The target is superoxide dismutase.

Target sequence: MSEKTIEELLIEHQDNPAVRNNGGGFWNHCLFWDTLASKPTTPSNELLSTINDTFGSLDGLKDEIKSSALKRFGSGWAWLCVSSGSLSVCSTPNQDNPLMTGDGIPILGVDVWEHAYYKKFGPARGDYIDSWWNVINWEKVSEIFDKSNF

Starting minibinder sequence: MSPIEEIIERAKEVFRELAEGPRGGEREEVLDLMSEFDEIAPSISLTEKLLGFLFLQSMYDYVEGRKPKEELREEAEAVIEELDEYFSQ

In silico complex, binder last:
Amino acid sequence: MSEKTIEELLIEHQDNPAVRNNGGGFWNHCLFWDTLASKPTTPSNELLSTINDTFGSLDGLKDEIKSSALKRFGSGWAWLCVSSGSLSVCSTPNQDNPLMTGDGIPILGVDVWEHAYYKKFGPARGDYIDSWWNVINWEKVSEIFDKSNF
Amino acid sequence: MSPIEEIIERAKEVFRELAEGPRGGEREEVLDLMSEFDEIAPSISLTEKLLGFLFLQSMYDYVEGRKPKEELREEAEAVIEELDEYFSQ
């Protein structure tokens, strides 16, 4: 028995004014929560190969996402996306996401709203991002990559 | 009470304070609740994720000055009604 999709749940509650105003933010958070891991994980060979081709290395990807996140003025998200058969990194303000902007299909996102990092890291967004890399569910990210790949 | 029910009951108390006159410290209470919610979100149902997220985000937008009080009241009351229905089953 499959559970409802996020989209089905949002439609079911669409008369709720909070859903109209914050449904997109919920979508972003579901991806974020789904791509966290309780155990160490690694990218699939296919995802890692594509990361290496695009960014030089996994460390290169990490540097690119961190740079994008730190350049984001105010609240928002930084993303790894599949677009036009390749990977790219972008950021969005507030609760916008790459599907809304047309920048691609997000397969990984890091929440840089103050509530995501302030209690543990204070204003040190960079330290938060450095720690986040250690808790990514790369198996889930690879699965999303496979389903989004052309 | 389950962890999600405890968070929701605390959120209702903060909402009542915001609606009737802030005493001070409500921003910190909302931040604490959001942090606790993020910790349990992977282990609760999709419906609980939705309703908990909507409630806390609405209050956060208000305490940050991005949402007028009337909009907070409308959104929070709608979510509370759905939460009450959800947990009564």

All structures and effects described here come from computational prediction, and none from measurement.

The first design changes methionine 34 to leucine in the binder's second helix and is predicted to be neutral. Both side chains rest against the target's His115, so one hydrophobic residue seems able to stand in for the other. The starting binder remains the reference, the best design so far.

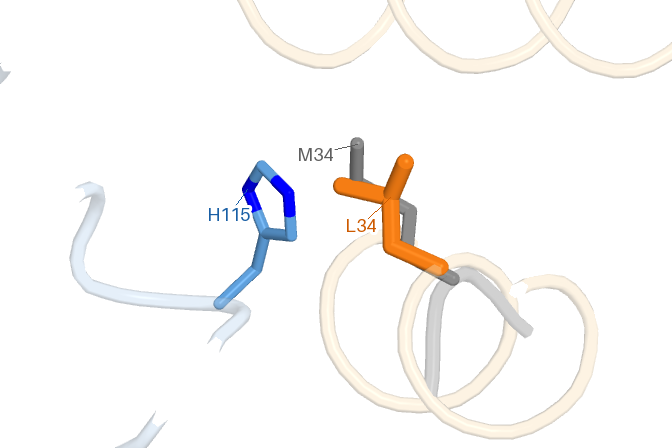
Methionine 34 to leucine beside His115, with the old side chain in gray, the new one in orange and target residues in blue. Throughout, dashed lines are the polar contacts of just the one model drawn; a bond that most other predictions lack is treated as absent in the text.

Replacing alanine 78 with leucine, in the fourth helix, makes no appreciable difference to the prediction. Leucine lies against the target's Pro17 just as alanine does, and its extra bulk finds no further partner. Alanine stays.

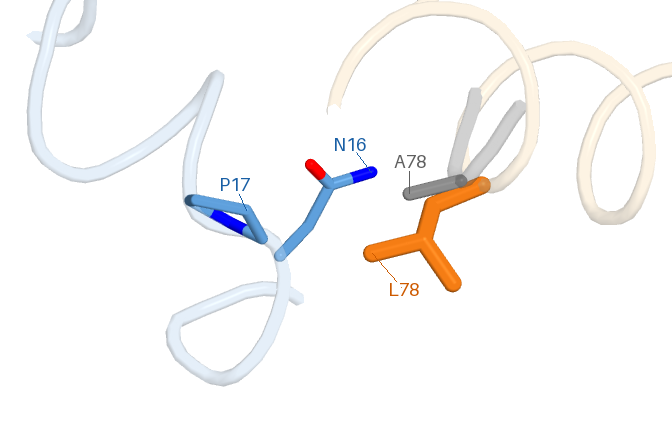
Alanine 78 to leucine, with the target's Asn16 and Pro17.

Next door, valine 79 to threonine is predicted to boost binding. Valine only grazes the target's Asn16 and Ala18. Threonine has nearly the same shape but carries a hydroxyl, and it forms a hydrogen bond to Asn16, which plausibly accounts for the gain. This design becomes the reference.

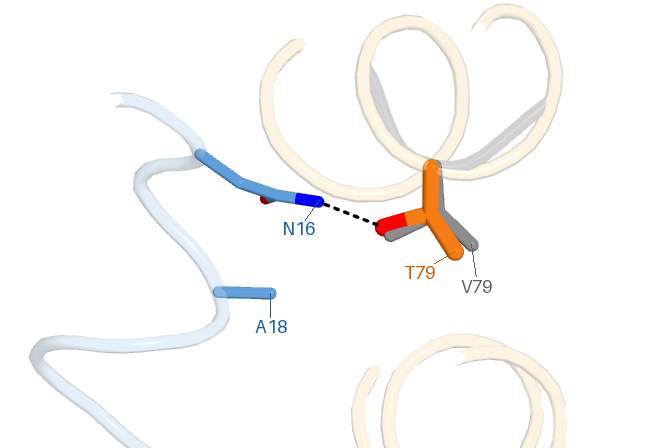
Valine 79 to threonine, with the target's Asn16 and Ala18.

Arginine 27 to lysine, in the second helix, comes out level with the reference. Arginine forms a salt bridge with the target's Glu114, whereas lysine hardly reaches it. The bridge may contribute little, or a new contact between binder Ser35 and target Lys119 may compensate. Arginine is kept.

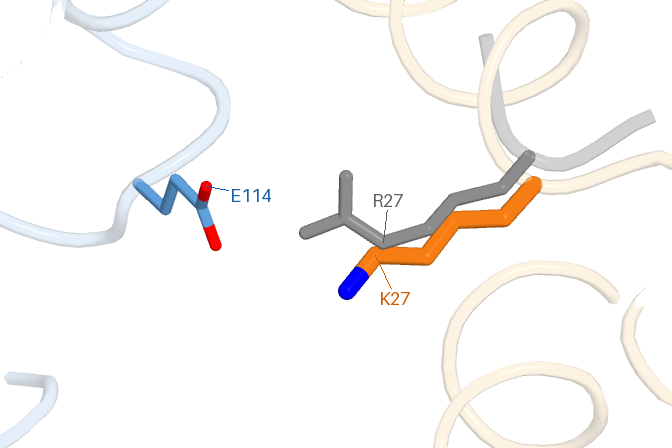
Arginine 27 to lysine, with the target's Glu114.

In the fourth helix, glutamate 71 to glutamine is predicted to be neutral. The hydrogen bond to the target's Asn21 fades to a marginal contact, suggesting that little depends on it. The reference is unchanged.

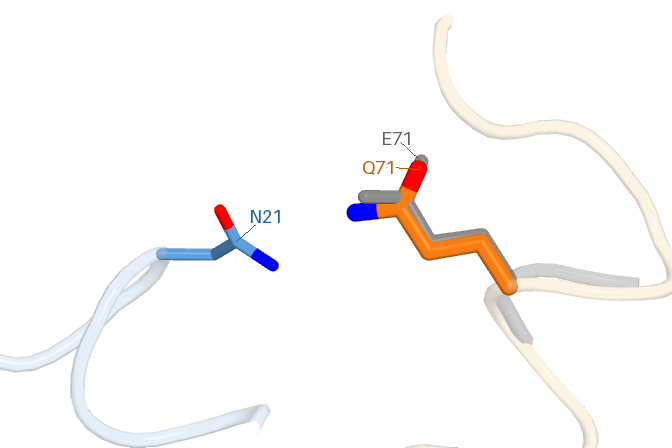
Glutamate 71 to glutamine, with the target's Asn21.

The calculation is indifferent to changing leucine 31 to threonine in the second helix. The smaller, more polar residue still touches the target's His115, so this contact apparently does not require leucine. The replacement is not carried forward.

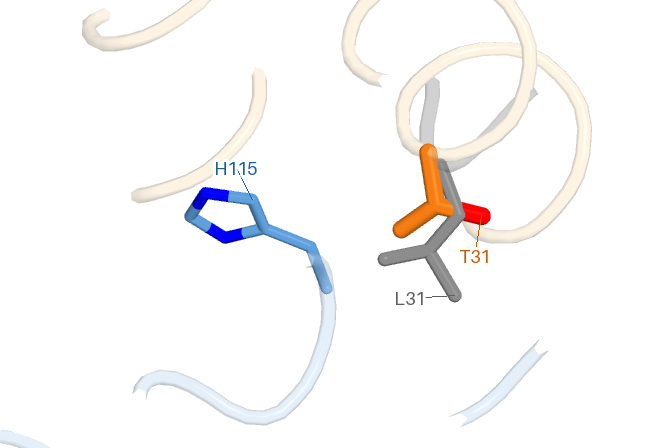
Leucine 31 to threonine, with the target's His115.

Tyrosine 60 to glutamate, in the third helix, is favored by the calculation. Tyrosine sits against the target's Trp113 and His115; glutamate keeps both contacts and adds a hydrogen bond to His115. Elsewhere, binder Gln57 gains a hydrogen bond to target Gln95, and the salt bridge to target Lys119 passes from binder Asp32 to Glu36. The added hydrogen bonds probably help, and this design is the new reference.

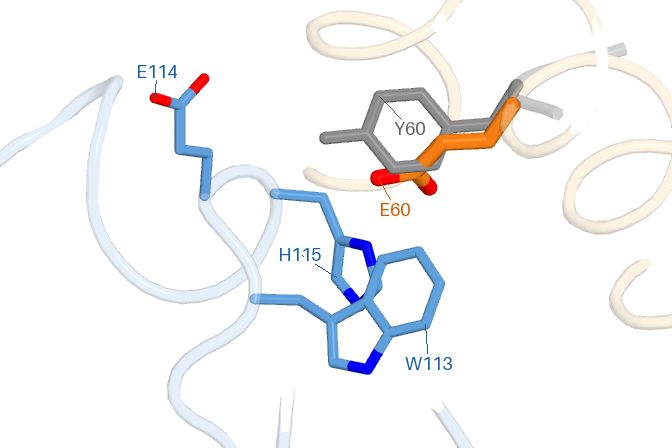
Tyrosine 60 to glutamate, with the target's Trp113, Glu114 and His115.

Changing phenylalanine 53 to tryptophan, also in the third helix, is predicted to diminish binding sharply. Phenylalanine lies against Gly25, Phe26 and His29 on a target helix. Tryptophan also reaches Asn22 and Trp33 and hydrogen bonds to His29, but binder Gln57 loses contact with target Asn22 and Trp113. The larger ring may crowd the site at its neighbor's expense. Phenylalanine stays.

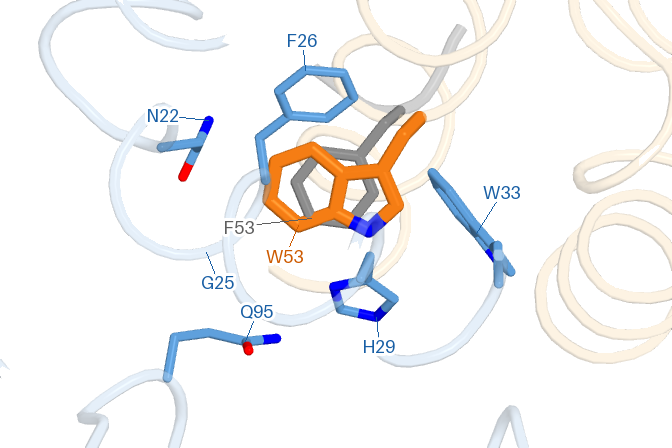
Phenylalanine 53 to tryptophan, with the target's Asn22, Gly25, Phe26, His29, Trp33 and Gln95.

Methionine 34 to threonine comes out behind in the prediction and is dropped. Threonine still touches the target's His115, so the contacts alone do not explain the loss. Since leucine is tolerated here, the position may need a longer, more hydrophobic side chain.

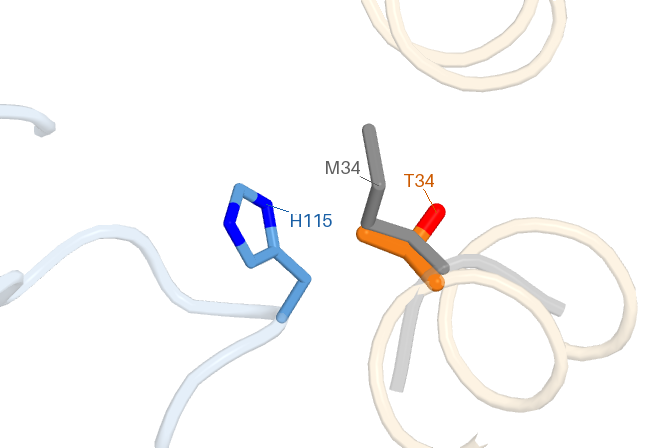
Methionine 34 to threonine, with the target's His115.

Glutamate 26 to leucine, in the second helix, leaves predicted binding about the same. Neither residue makes a lasting contact with the target, which fits the lack of effect. The reference stands.

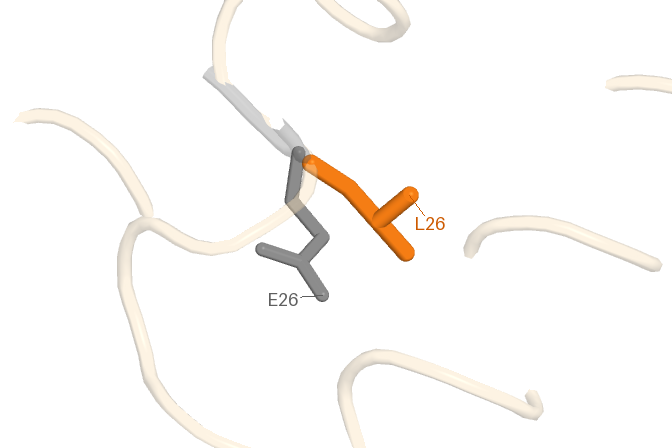
Glutamate 26 to leucine, with no target residue near enough to be drawn.

In the third helix, glutamine 57 to tryptophan is strongly disfavored by the calculation. Glutamine touches the target's Asn22 and Trp113 and hydrogen bonds to Gln95. Tryptophan contacts all three, plus His115, but loses the hydrogen bond. Binder Leu54 also parts from target Asn22, and binder Glu60 from target Trp113, suggesting that the bulky ring disturbs the surrounding fit. Glutamine is retained.

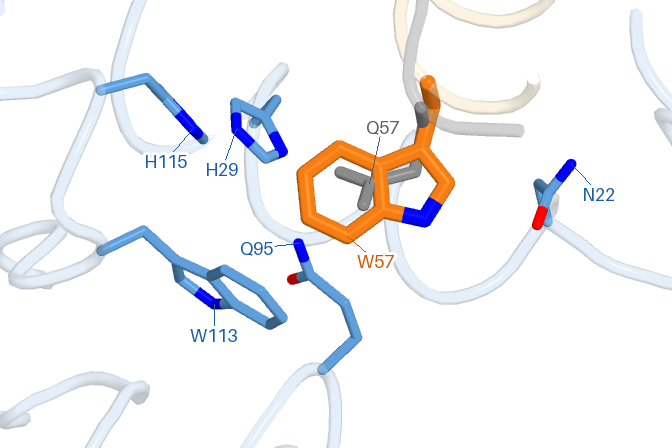
Glutamine 57 to tryptophan, with the target's Asn22, His29, Gln95, Trp113 and His115.

Glutamine 57 to threonine is predicted to be deleterious. The shorter side chain keeps only the contact with the target's Asn22, giving up Trp113 and the bond to Gln95. Both replacements at this position lose that bond, so glutamine's reach and amide group seem to matter. It stays in the reference.

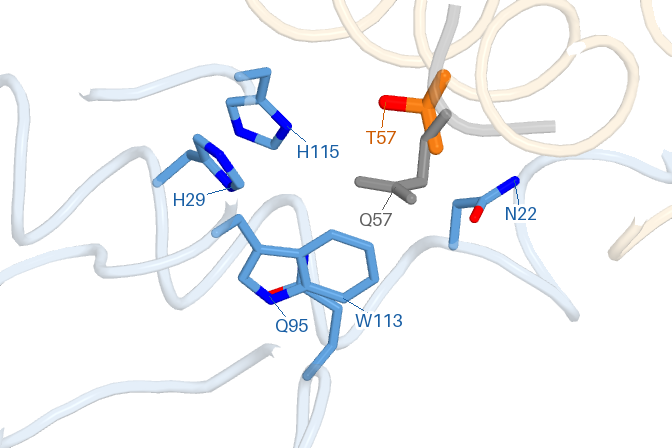
Glutamine 57 to threonine, with the target's Asn22, His29, Gln95, Trp113 and His115.

Phenylalanine 37 to leucine, in the second helix, comes out ahead in the prediction and becomes the reference. Both residues lean on the target's Trp33, and no new contact explains the gain. The smaller side chain may simply be easier to accommodate.

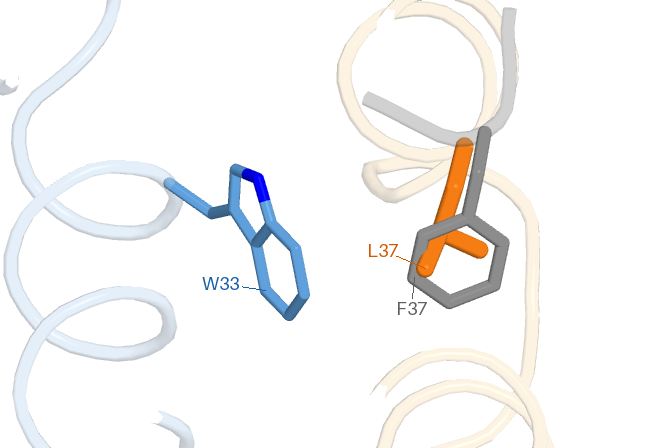
Phenylalanine 37 to leucine, with the target's Trp33.

Leucine 31 to isoleucine is predicted to be beneficial. Leucine touches only the target's His115, while isoleucine reaches Glu114 as well, although binder Leu37 loses contact with target Trp33. Threonine, which also branches close to the backbone, is neutral here, so the gain may require that shape together with a larger nonpolar surface. This design takes over as the reference.

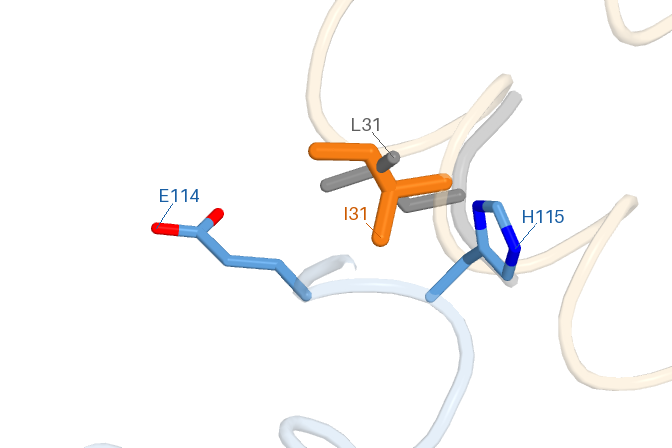
Leucine 31 to isoleucine, with the target's Glu114 and His115.

The calculation disfavors phenylalanine 53 to asparagine. Phenylalanine covers the target's Asn22, Gly25, Phe26 and His29, whereas asparagine meets only Phe26 and Trp33. Binder Gln57 shifts toward target Asn22 and Gly25, abandoning Gln95 and Trp113. Together with the tryptophan result, this suggests that phenylalanine is about the size that fills the site while leaving Gln57 in place. The replacement is discarded.

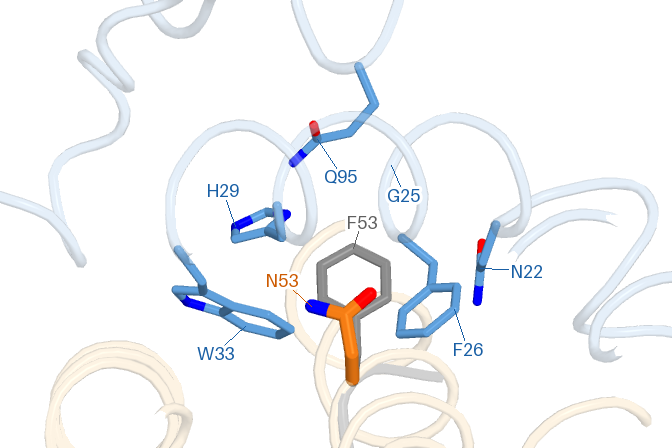
Phenylalanine 53 to asparagine, with the target's Asn22, Gly25, Phe26, His29, Trp33 and Gln95.

Glutamate 74 to alanine, in the fourth helix, is predicted to be neutral. Shortening the side chain nearly removes its contact with the target's Pro17, so that contact appears dispensable. Glutamate is kept.

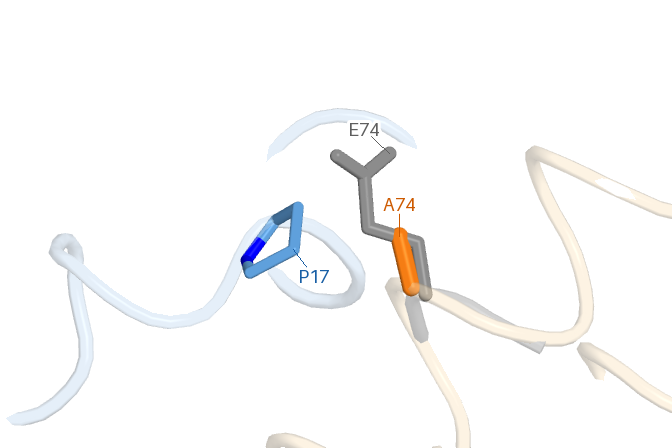
Glutamate 74 to alanine, with the target's Pro17.

The best design overall combines valine 79 to threonine, tyrosine 60 to glutamate, phenylalanine 37 to leucine and leucine 31 to isoleucine. It comes out far ahead of the starting binder in the prediction, with a confidently modelled interface.

Final sequence: MSPIEEIIERAKEVFRELAEGPRGGEREEVIDLMSELDEIAPSISLTEKLLGFLFLQSMEDYVEGRKPKEELREEAEATIEELDEYFSQ

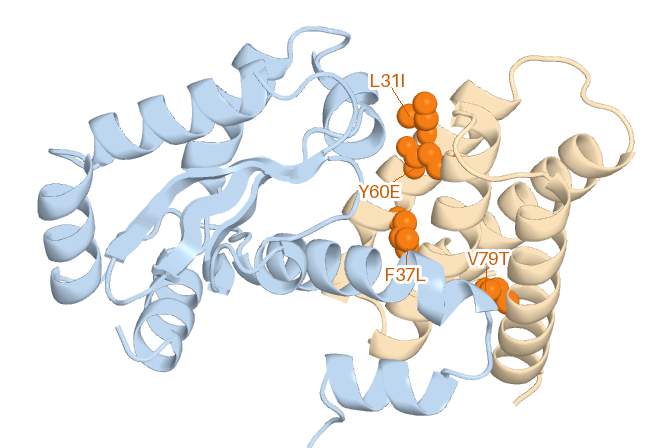
The final complex, with the target in pale blue, the binder in pale orange and the side chains that differ from the start as orange spheres.

Against this target, the predictions favor a closely fitted third helix. Binder position 53 suits a medium-sized aromatic ring over the target's Gly25, Phe26 and His29, and position 57 suits a glutamine that reaches Gln95. Glutamate at binder position 60 adds a hydrogen bond to the target's His115. The binder's Leu46, Leu50 and Leu54 cover a largely nonpolar stretch that includes target Leu9, Ala18, Val19 and Phe26, though these leucines are untested.

On the second helix, the calculation favors hydrophobic side chains: isoleucine at 31 and methionine or leucine at 34, both against the target's His115, and leucine over phenylalanine at 37. On the fourth, it favors a small hydrogen-bonding residue at 79, facing the target's Asn16. Binder positions 26, 27, 71, 74 and 78 each tolerate the one replacement tried.

The predictions argue against tryptophan at binder positions 53 and 57, even though it touches more of the target, and against short polar side chains at 34, 53 and 57. They favor replacements that refine the fit or add a hydrogen bond while preserving the contacts of Phe53 and Gln57 on the binder.